The binder covered a mostly helical surface of a bacterial DUF2249 domain-containing protein, where nonpolar side chains lay between several glutamates and a lysine. It was a nanobody, numbered here sequentially along its chain. All structures were predicted, and every binding outcome was computed from their interfaces rather than measured.

Target sequence: MEIQLDVSMLEPCEPLEQVLEAIGKLASGDYLRVFHRREPHLLYPMLEKCGFSWQCLDDSSGGYEIYIWKSGDVTAARDVAAATP

Starting nanobody: QVQLQESGGGLVQPGGSLRLSCAASGTTFSTNNVGWYRQAPGKERELVASIIFSIFIFYAESVEGRFTISRDNVKNTLYLQMNSLKPEDTAMYYCRDINTKSWGQGTQVTVSS

Predicted complex (target, then binder):
């Protein structure tokens, strides 16, 4: 199931922290879709270290969408592939 | 009420060492996401080191290999050991309990020759 998290209007540092909180609650078979104003380069090494996979897409208005799921979650990975271009 | 109190900052020469401490009350560091952030004049506050999900430790690239985050669960205290300090490490350092969204007041670290 897609869990949406919009952090595009938050102050610096807060988007990273909210994503960390959300992935800590992420259930098997679910994935996050994060809406972000800037590309969150610092987030990606943390996701790798904590066992999460991700895909970042530019939107047409200059923002970013980051899809995040547990590494090895075949259901979530398939659903993300179906939800992305 | 969550209270975070940083200490251990100061003036050191390049190559020197400092150990920062953050004593906490009203929260439990052992179960929360916690970290050290810093802010140099004219710059945005940035994450320096963190303990995430109780066991994962992350460092900013600029400090990896020189800084060590640790905690004492009995004293409910977070530490940052800073070795091989450089002038670019000069900043106000802040303790953060990420789960409660709490900040300490900060402790100044100045590295100058």
């Amino acid at each position: 199931m897609e869990i949406q998290l919009d952090v595009s209007m938050l102050e610096p540092c807060e988007p990273l922290e909210q994503v960390l909180e959300a992935i800590g609650k992420l259930a098997s078979g679910d994935y996050l879709r994060v809406f972000h104003r800037r590309e969150p380069h610092l987030l990606y090494p943390m996701l790798e270290k904590c066992g999460f996979s991700w895909q970042c897409l530019d939107d047409s208005s200059g923002g970013y969408e980051i899809y995040i799921w547990k590494s090895g979650d075949v259901t979530a990975a398939r659903d993300v592939a179906a939800a992305t271009p | 009420q969550v209270q975070l109190q940083e200490s251990g900052g100061g003036l050191v020469q390049p190559g020197g060492s400092l150990r920062l401490s953050c004593a906490a009350s009203g929260t439990t560091f052992s179960t929360n996401n916690v970290g050290w952030y810093r802010q140099a004049p004219g710059k945005e506050r940035e994450l320096v080191a963190s303990i995430i999900f109780s066991i994962f430790i992350f460092y900013a690239e600029s400090v990896e290999g020189r800084f060590t985050i640790s905690r004492d669960n009995v004293k409910n205290t977070l530490y940052l050991q800073m070795n091989s300090l450089k002038p670019e490490d000069t900043a106000m350092y802040y303790c953060r309990d990420i789960n409660t969204k709490s900040w300490g007041q900060g402790t100044q670290v100045t590295v100058s020759s």

In the starting model, CDR2 lay over target L20, I23, G24, M46, K49 and C50, while CDR3 met target E17. In the framework, Y37 packed against target C13 and hydrogen-bonded to E17, and E44 touched target P12 and paired with R38. Each mutant was made from the best design so far, called the working design, and compared with it.

The first mutant combined I52L in CDR2 with R96N in CDR3. I52 had rested against target L20, and R96 had formed a salt bridge with target E17. The binder bearing both replacements was predicted to underperform the starting design, and it could not be placed reliably on the target. Asparagine cannot preserve a salt bridge and leucine branches differently from isoleucine, so either change may have been responsible.

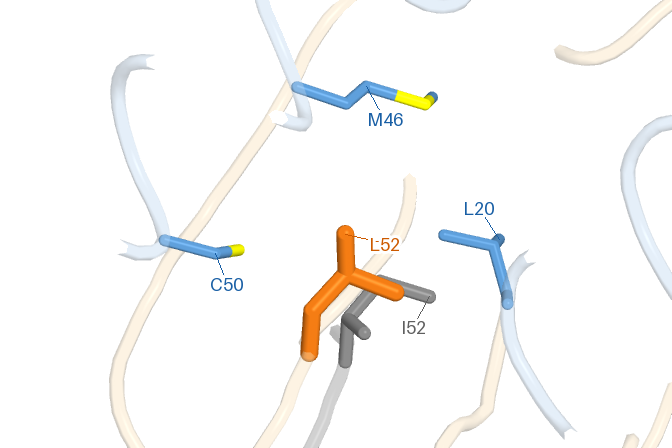
I52L beside target L20, M46 and C50, with the old side chain gray, the new one orange and target residues blue. Here and below, any dashes link polar atoms that lie close in one sampled model; the discussion ignores those that don't recur across predictions.

F58Y added a hydroxyl to a CDR2 ring that lay against target M46. With this replacement, the binder was expected to bind the target less well. No dependable binding position emerged. The hydroxyl may have been hard to accommodate in nonpolar surroundings, where it would give up water without gaining a partner.

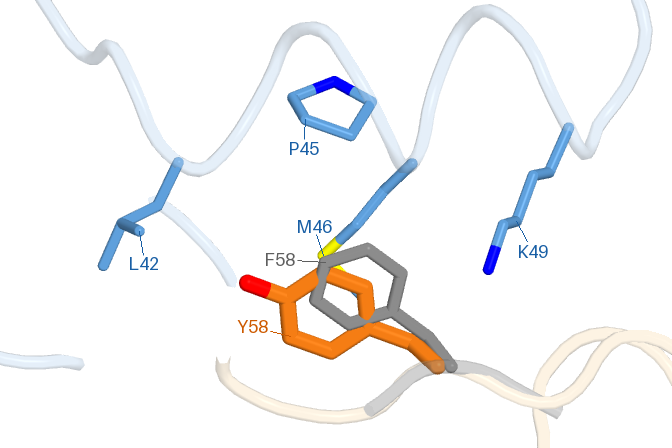
F58Y with target L42, P45, M46 and K49.

N99D placed a negative charge at a CDR3 position that had no persistent contact with the target. In this variant, predicted recognition was about equal to that of the working design. The aspartate likewise found no partner, which probably explained the tolerance, and N99 was retained.

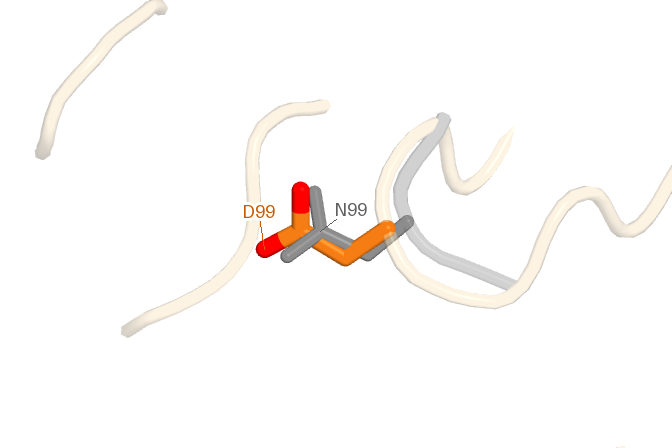
N99D, with no target residue near enough to be shown.

S50T added a methyl group to a CDR2 serine that only grazed target M46. There was reason to expect that it made binding stronger. T50 still only brushed M46, but binder I52 now also reached target C50, suggesting that the branched side chain helped settle the neighbouring loop. S50T entered the working design.

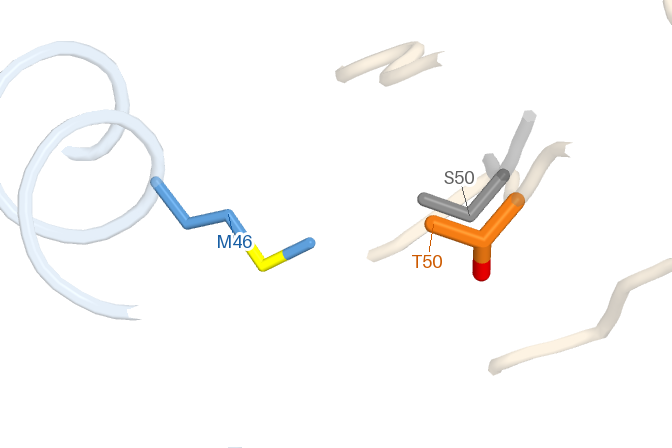
S50T next to target M46.

F53G removed a CDR2 ring that covered target L20, I23, G24 and C50. The binder bearing it was predicted to fall far short of the working design, and its position on the target became uncertain. Glycine presumably left that nonpolar patch uncovered and may also have loosened the loop.

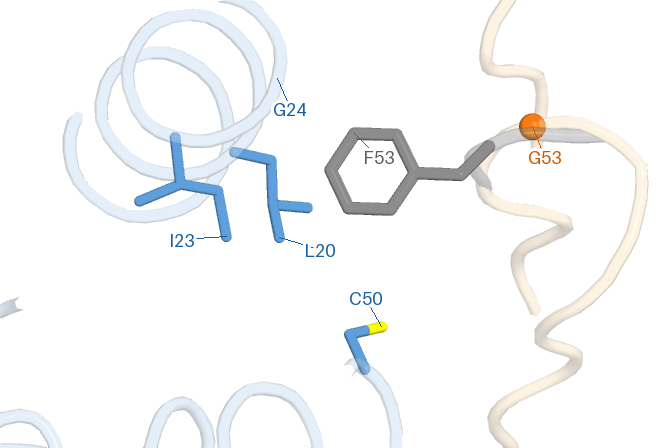
F53G, overlaid on the earlier design's pose, with target L20, I23, G24 and C50.

I52M put a longer, unbranched side chain where isoleucine touched target L20 and C50. Once this replacement was made, the binder was expected to bind more weakly. Methionine kept those contacts and reached target M46 as well, so contacts alone did not explain the loss. Ordering its flexible chain may have cost more than the extra packing returned.

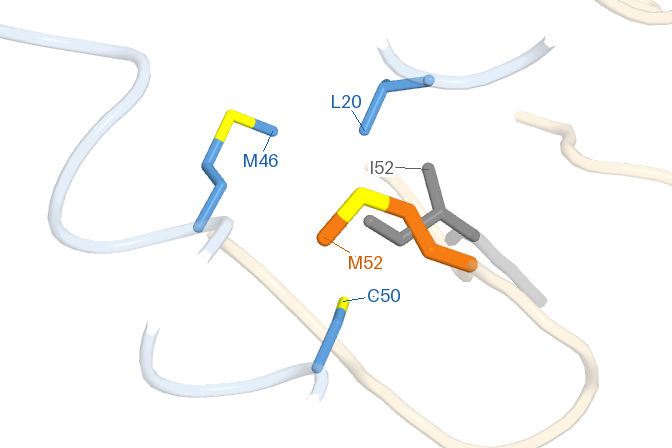
I52M among target L20, M46 and C50.

K101D reversed the charge of a CDR3 lysine that formed a salt bridge with target E21. Predicted recognition was far poorer in this variant than in the working design, and no well-defined complex was obtained. The likely cause was that an attraction had become a repulsion beside an acidic stretch of the target.

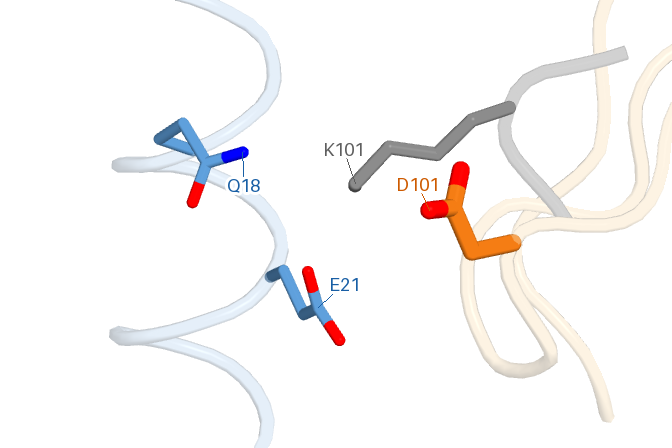
K101D near target Q18 and E21.

I52F was paired with N99R. I52 had been in contact with target L20 and C50, whereas N99 had no lasting partner. There was reason to expect stronger binding from the pair, and both were carried forward. F52 spanned target L20, M46, K49 and C50, R99 made no consistent contact, and binder K101 lost its salt bridge to target E21. A rigid ring filling the space between the helices was a plausible explanation, although the arginine's charge could also have helped, and neither replacement was tested alone.

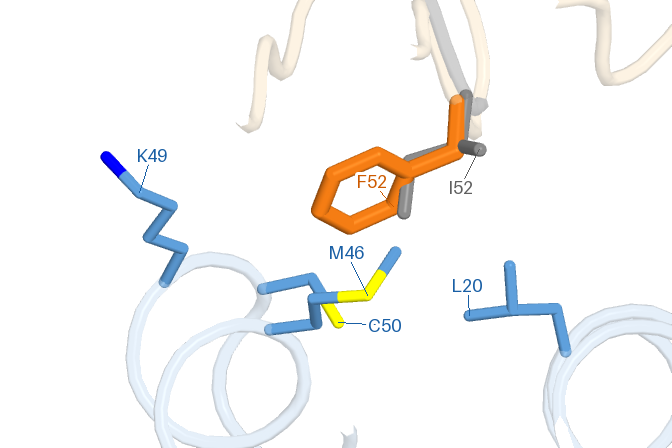
I52F with target L20, M46, K49 and C50.

K101M removed the charge from a lysine that by then had no regular contact with the target. The binder bearing it was predicted to perform like the working design, and it was not adopted. Methionine also stayed clear of the target. With the salt bridge already gone, a neutral residue apparently cost little, unlike the acid introduced earlier.

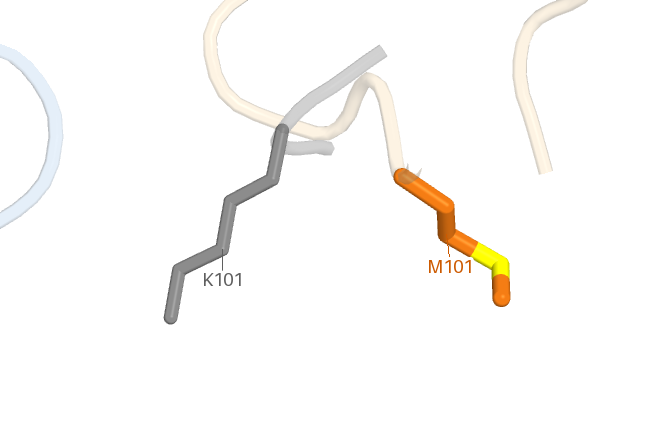
K101M, with the previous binder overlaid on the new pose and no target residue in drawing range.

F29L, I57T and I98Y were introduced together, one in each CDR. F29 had no settled contact, the backbone of I57 hydrogen-bonded to target K49, and I98 lay against target E17 and E21. With all three made, the binder was expected to bind about equally well. L29 remained unengaged, T57 kept the backbone bond, and Y98 touched target E17 and L20. Binder R96 gained packing against target E17, while binder E44 lost it against target P12. These shifts may have offset one another, and the working design was unchanged.

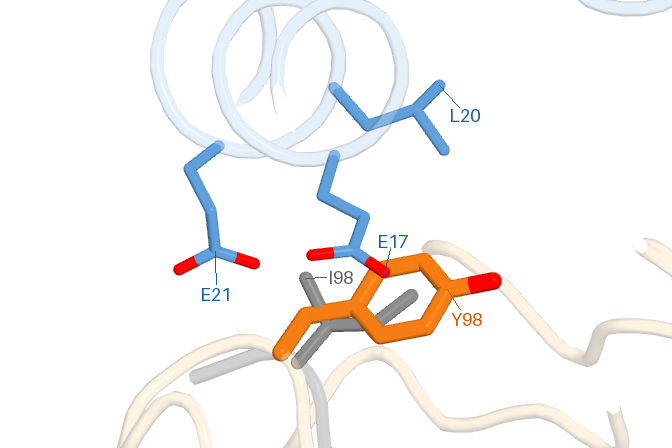
I98Y in the triple mutant, with target E17, L20 and E21.

F29L and I98Y were then tried without I57T, again replacing the unengaged F29 and the isoleucine beside target E17 and E21. Predicted recognition in this variant matched that of the working design. Y98 extended across target E17, L20 and E21, and binder R96 again packed against E17, but the broader contact brought no evident benefit. Comparison with the triple mutant suggested that I57T mattered little in this background. Neither replacement was kept.

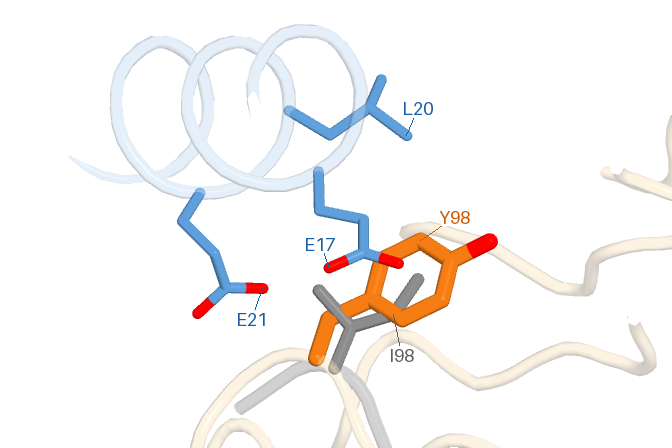
I98Y in the double mutant, with target E17, L20 and E21.

F52Y and F56W enlarged two CDR2 rings. F52 had sat among target L20, M46, K49 and C50, and F56 against K49 and C50. There was reason to expect much weaker binding, and the modelling failed to settle on a bound arrangement. A buried hydroxyl at position 52, crowding by the indole at position 56, or both could have disrupted the fit.

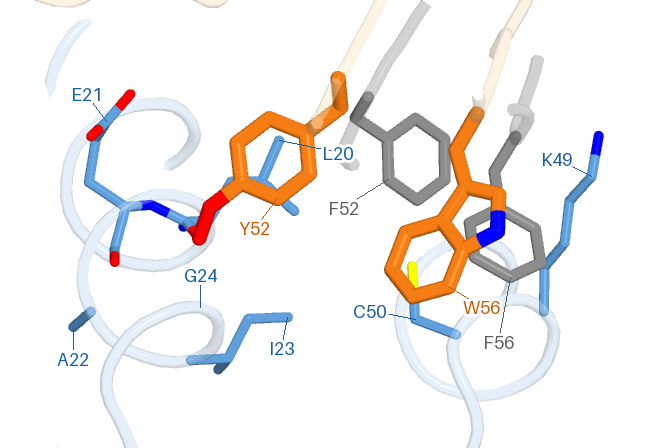
F52Y and F56W with nearby target residues, including L20, I23, K49 and C50.

F53L was combined with R99L, replacing the ring over target L20, I23, G24 and C50 and an arginine without a stable partner. The binder bearing these replacements was predicted to underperform the working design. L53 kept target I23 and C50 but no longer reached L20 or G24. L99 skimmed target E21, and binder R96 gained packing against target E17. Reduced coverage at position 53 would agree with the glycine result, though the lost positive charge may have contributed.

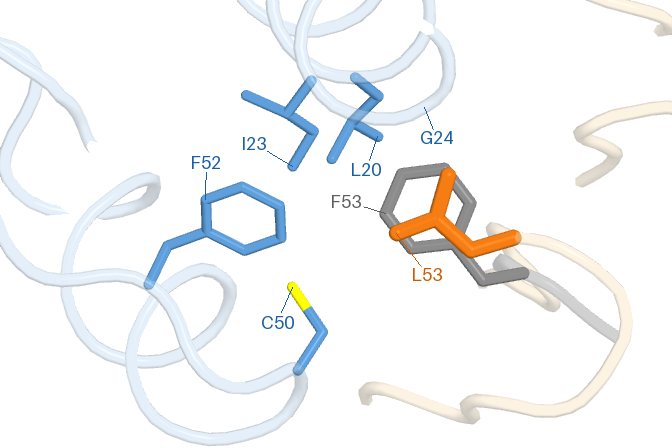
F53L with target L20, I23, G24, C50 and the target's own F52.

N32H in CDR1 was made with I98Y and K101P in CDR3. Only I98 had been in regular contact, with target E17 and E21. With these replacements, the binder was expected to bind better, and all three joined the working design. Y98 covered target E17, L20 and E21, while H32 and P101 made no persistent contact. Binder Y37 now packed against target E17, and binder T50 against target M46. Since I98Y had brought no gain in earlier combinations, H32 or P101 may have helped indirectly, perhaps by shaping the loops, but the contributions were not separated.

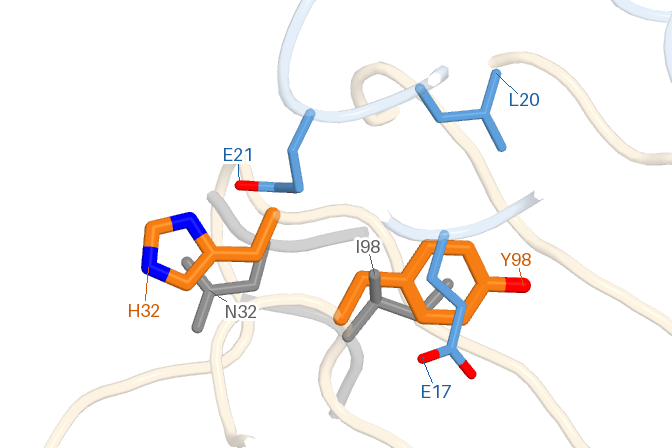
I98Y and N32H with target E17, L20 and E21.

Y98W enlarged the ring lying across target E17, L20 and E21. In this variant, predicted recognition was poorer than in the working design. Tryptophan touched the same residues, but binder Y37, T50 and F52 lost their packing against target E17, M46 and L20, respectively. The bulkier ring may have propped the two surfaces apart.

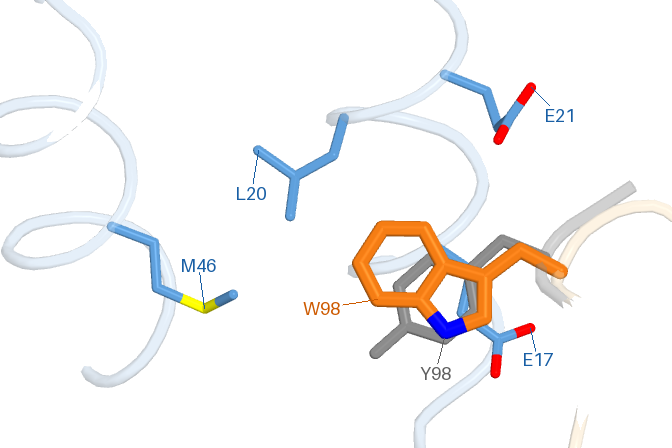
Y98W with target E17, L20, E21 and M46.

F52W put an indole in place of the phenyl ring among target L20, M46, K49 and C50. There was reason to expect that it made binding far weaker, and no credible placement of the binder was found. The space that accepted phenylalanine was probably too tight for tryptophan, consistent with the earlier mutant that contained F52Y.

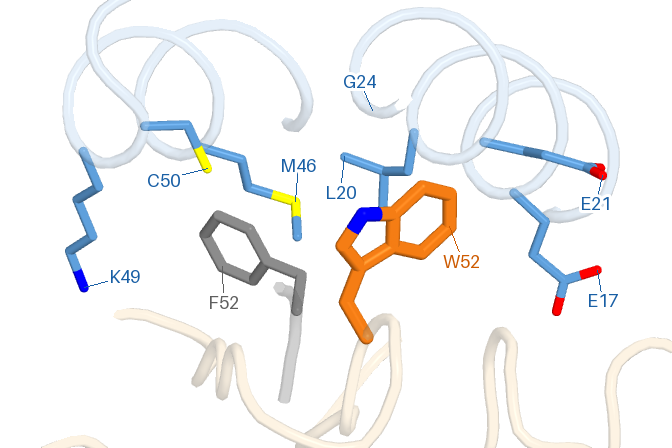
F52W with surrounding target residues, including L20, M46, K49 and C50.

I57T was next made alone, at the CDR2 residue whose backbone hydrogen-bonded to target K49. The binder bearing it was predicted to outperform the working design, and T57 was adopted. The backbone bond persisted and no new contact explained the gain. A smaller, polar side chain may have suited a position facing away from the target, but its earlier neutral showing implied that any benefit depended on the rest of the binder.

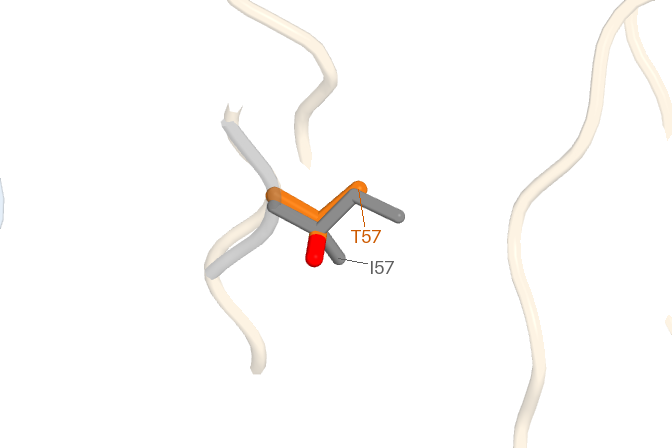
I57T, with no target residue close enough to be drawn.

N33T in CDR1 accompanied F53P and F56I in CDR2. N33 had hydrogen-bonded to target E21, F53 had covered target L20, I23, G24 and C50, and F56 had leaned on target K49 and C50. With these changes, the binder was expected to bind far worse, and its location on the target was left unresolved. Loss of the rings, a shorter reach toward E21 and a backbone constrained by proline were all possible causes.

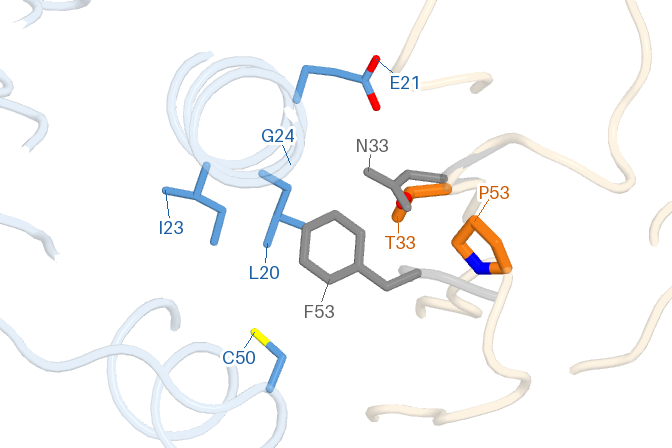
F53P and N33T, superposed on the earlier design's pose, with target L20, E21, I23, G24 and C50.

P101Y replaced a proline that now lightly touched target E17. In this variant, predicted recognition fell below that of the working design. Y101 only grazed target Q18, and although binder R96 gained packing against target E17, framework W103 lost its hydrogen bond to target E14. Proline may have held the end of CDR3 in a shape that supported this bond, and it was retained.

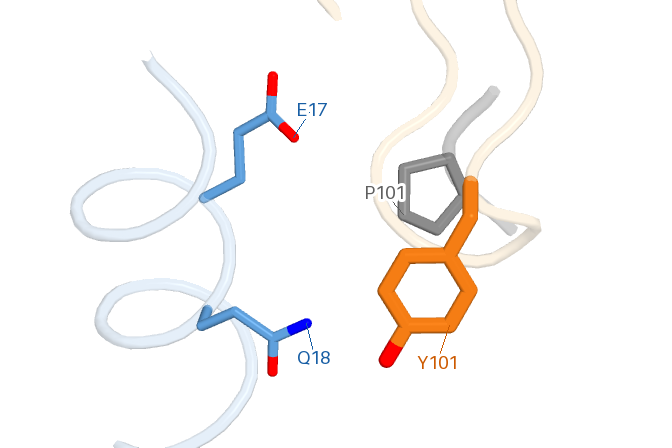
P101Y near target E17 and Q18.

The best design overall was therefore the one obtained with I57T alone, carrying N32H, S50T, I52F, I57T, I98Y, N99R and K101P relative to the start. It was predicted to bind far better than the starting nanobody, and its interface was modelled with confidence.

Final nanobody: QVQLQESGGGLVQPGGSLRLSCAASGTTFSTHNVGWYRQAPGKERELVATIFFSIFTFYAESVEGRFTISRDNVKNTLYLQMNSLKPEDTAMYYCRDYRTPSWGQGTQVTVSS

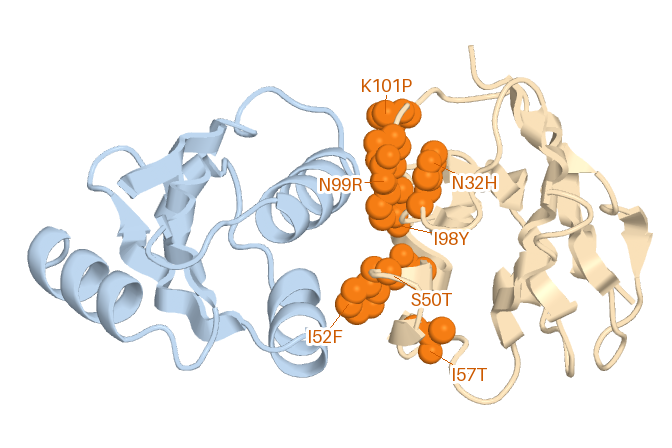
The whole final complex, with the target pale blue, the binder pale orange and side chains that differ from the start as orange spheres.

Taken together, the predictions favored phenylalanines from CDR2 over the target's nonpolar patch. Binder F52 lay among target L20, M46, K49 and C50, F53 covered L20, I23, G24 and C50, F56 met K49 and C50, and F58 met L42, P45 and M46. Binder T50 added packing against target M46, and position 57 bonded to target K49 through its backbone.

Along the target's acidic edge, the favored design offered positive charges and hydrogen-bond donors. Binder R96 and Y37 engaged target E17, binder N33 and, in the final model, R99 engaged target E21, and binder W103 bonded to target E14. Binder Y98 lay across target E17, L20 and E21, with proline preferred to tyrosine at nearby position 101. Framework Y37, R45 and E44 completed the interface at target C13, P12 and R38.

The predictions argued against shrinking binder F53, adding a hydroxyl to F58, placing methionine at position 52 or tryptophan at 52 or 98, and putting an acid at 101 beside target E21. They favored side chains that fitted the available space, since reaching more of the target did not by itself improve predicted binding.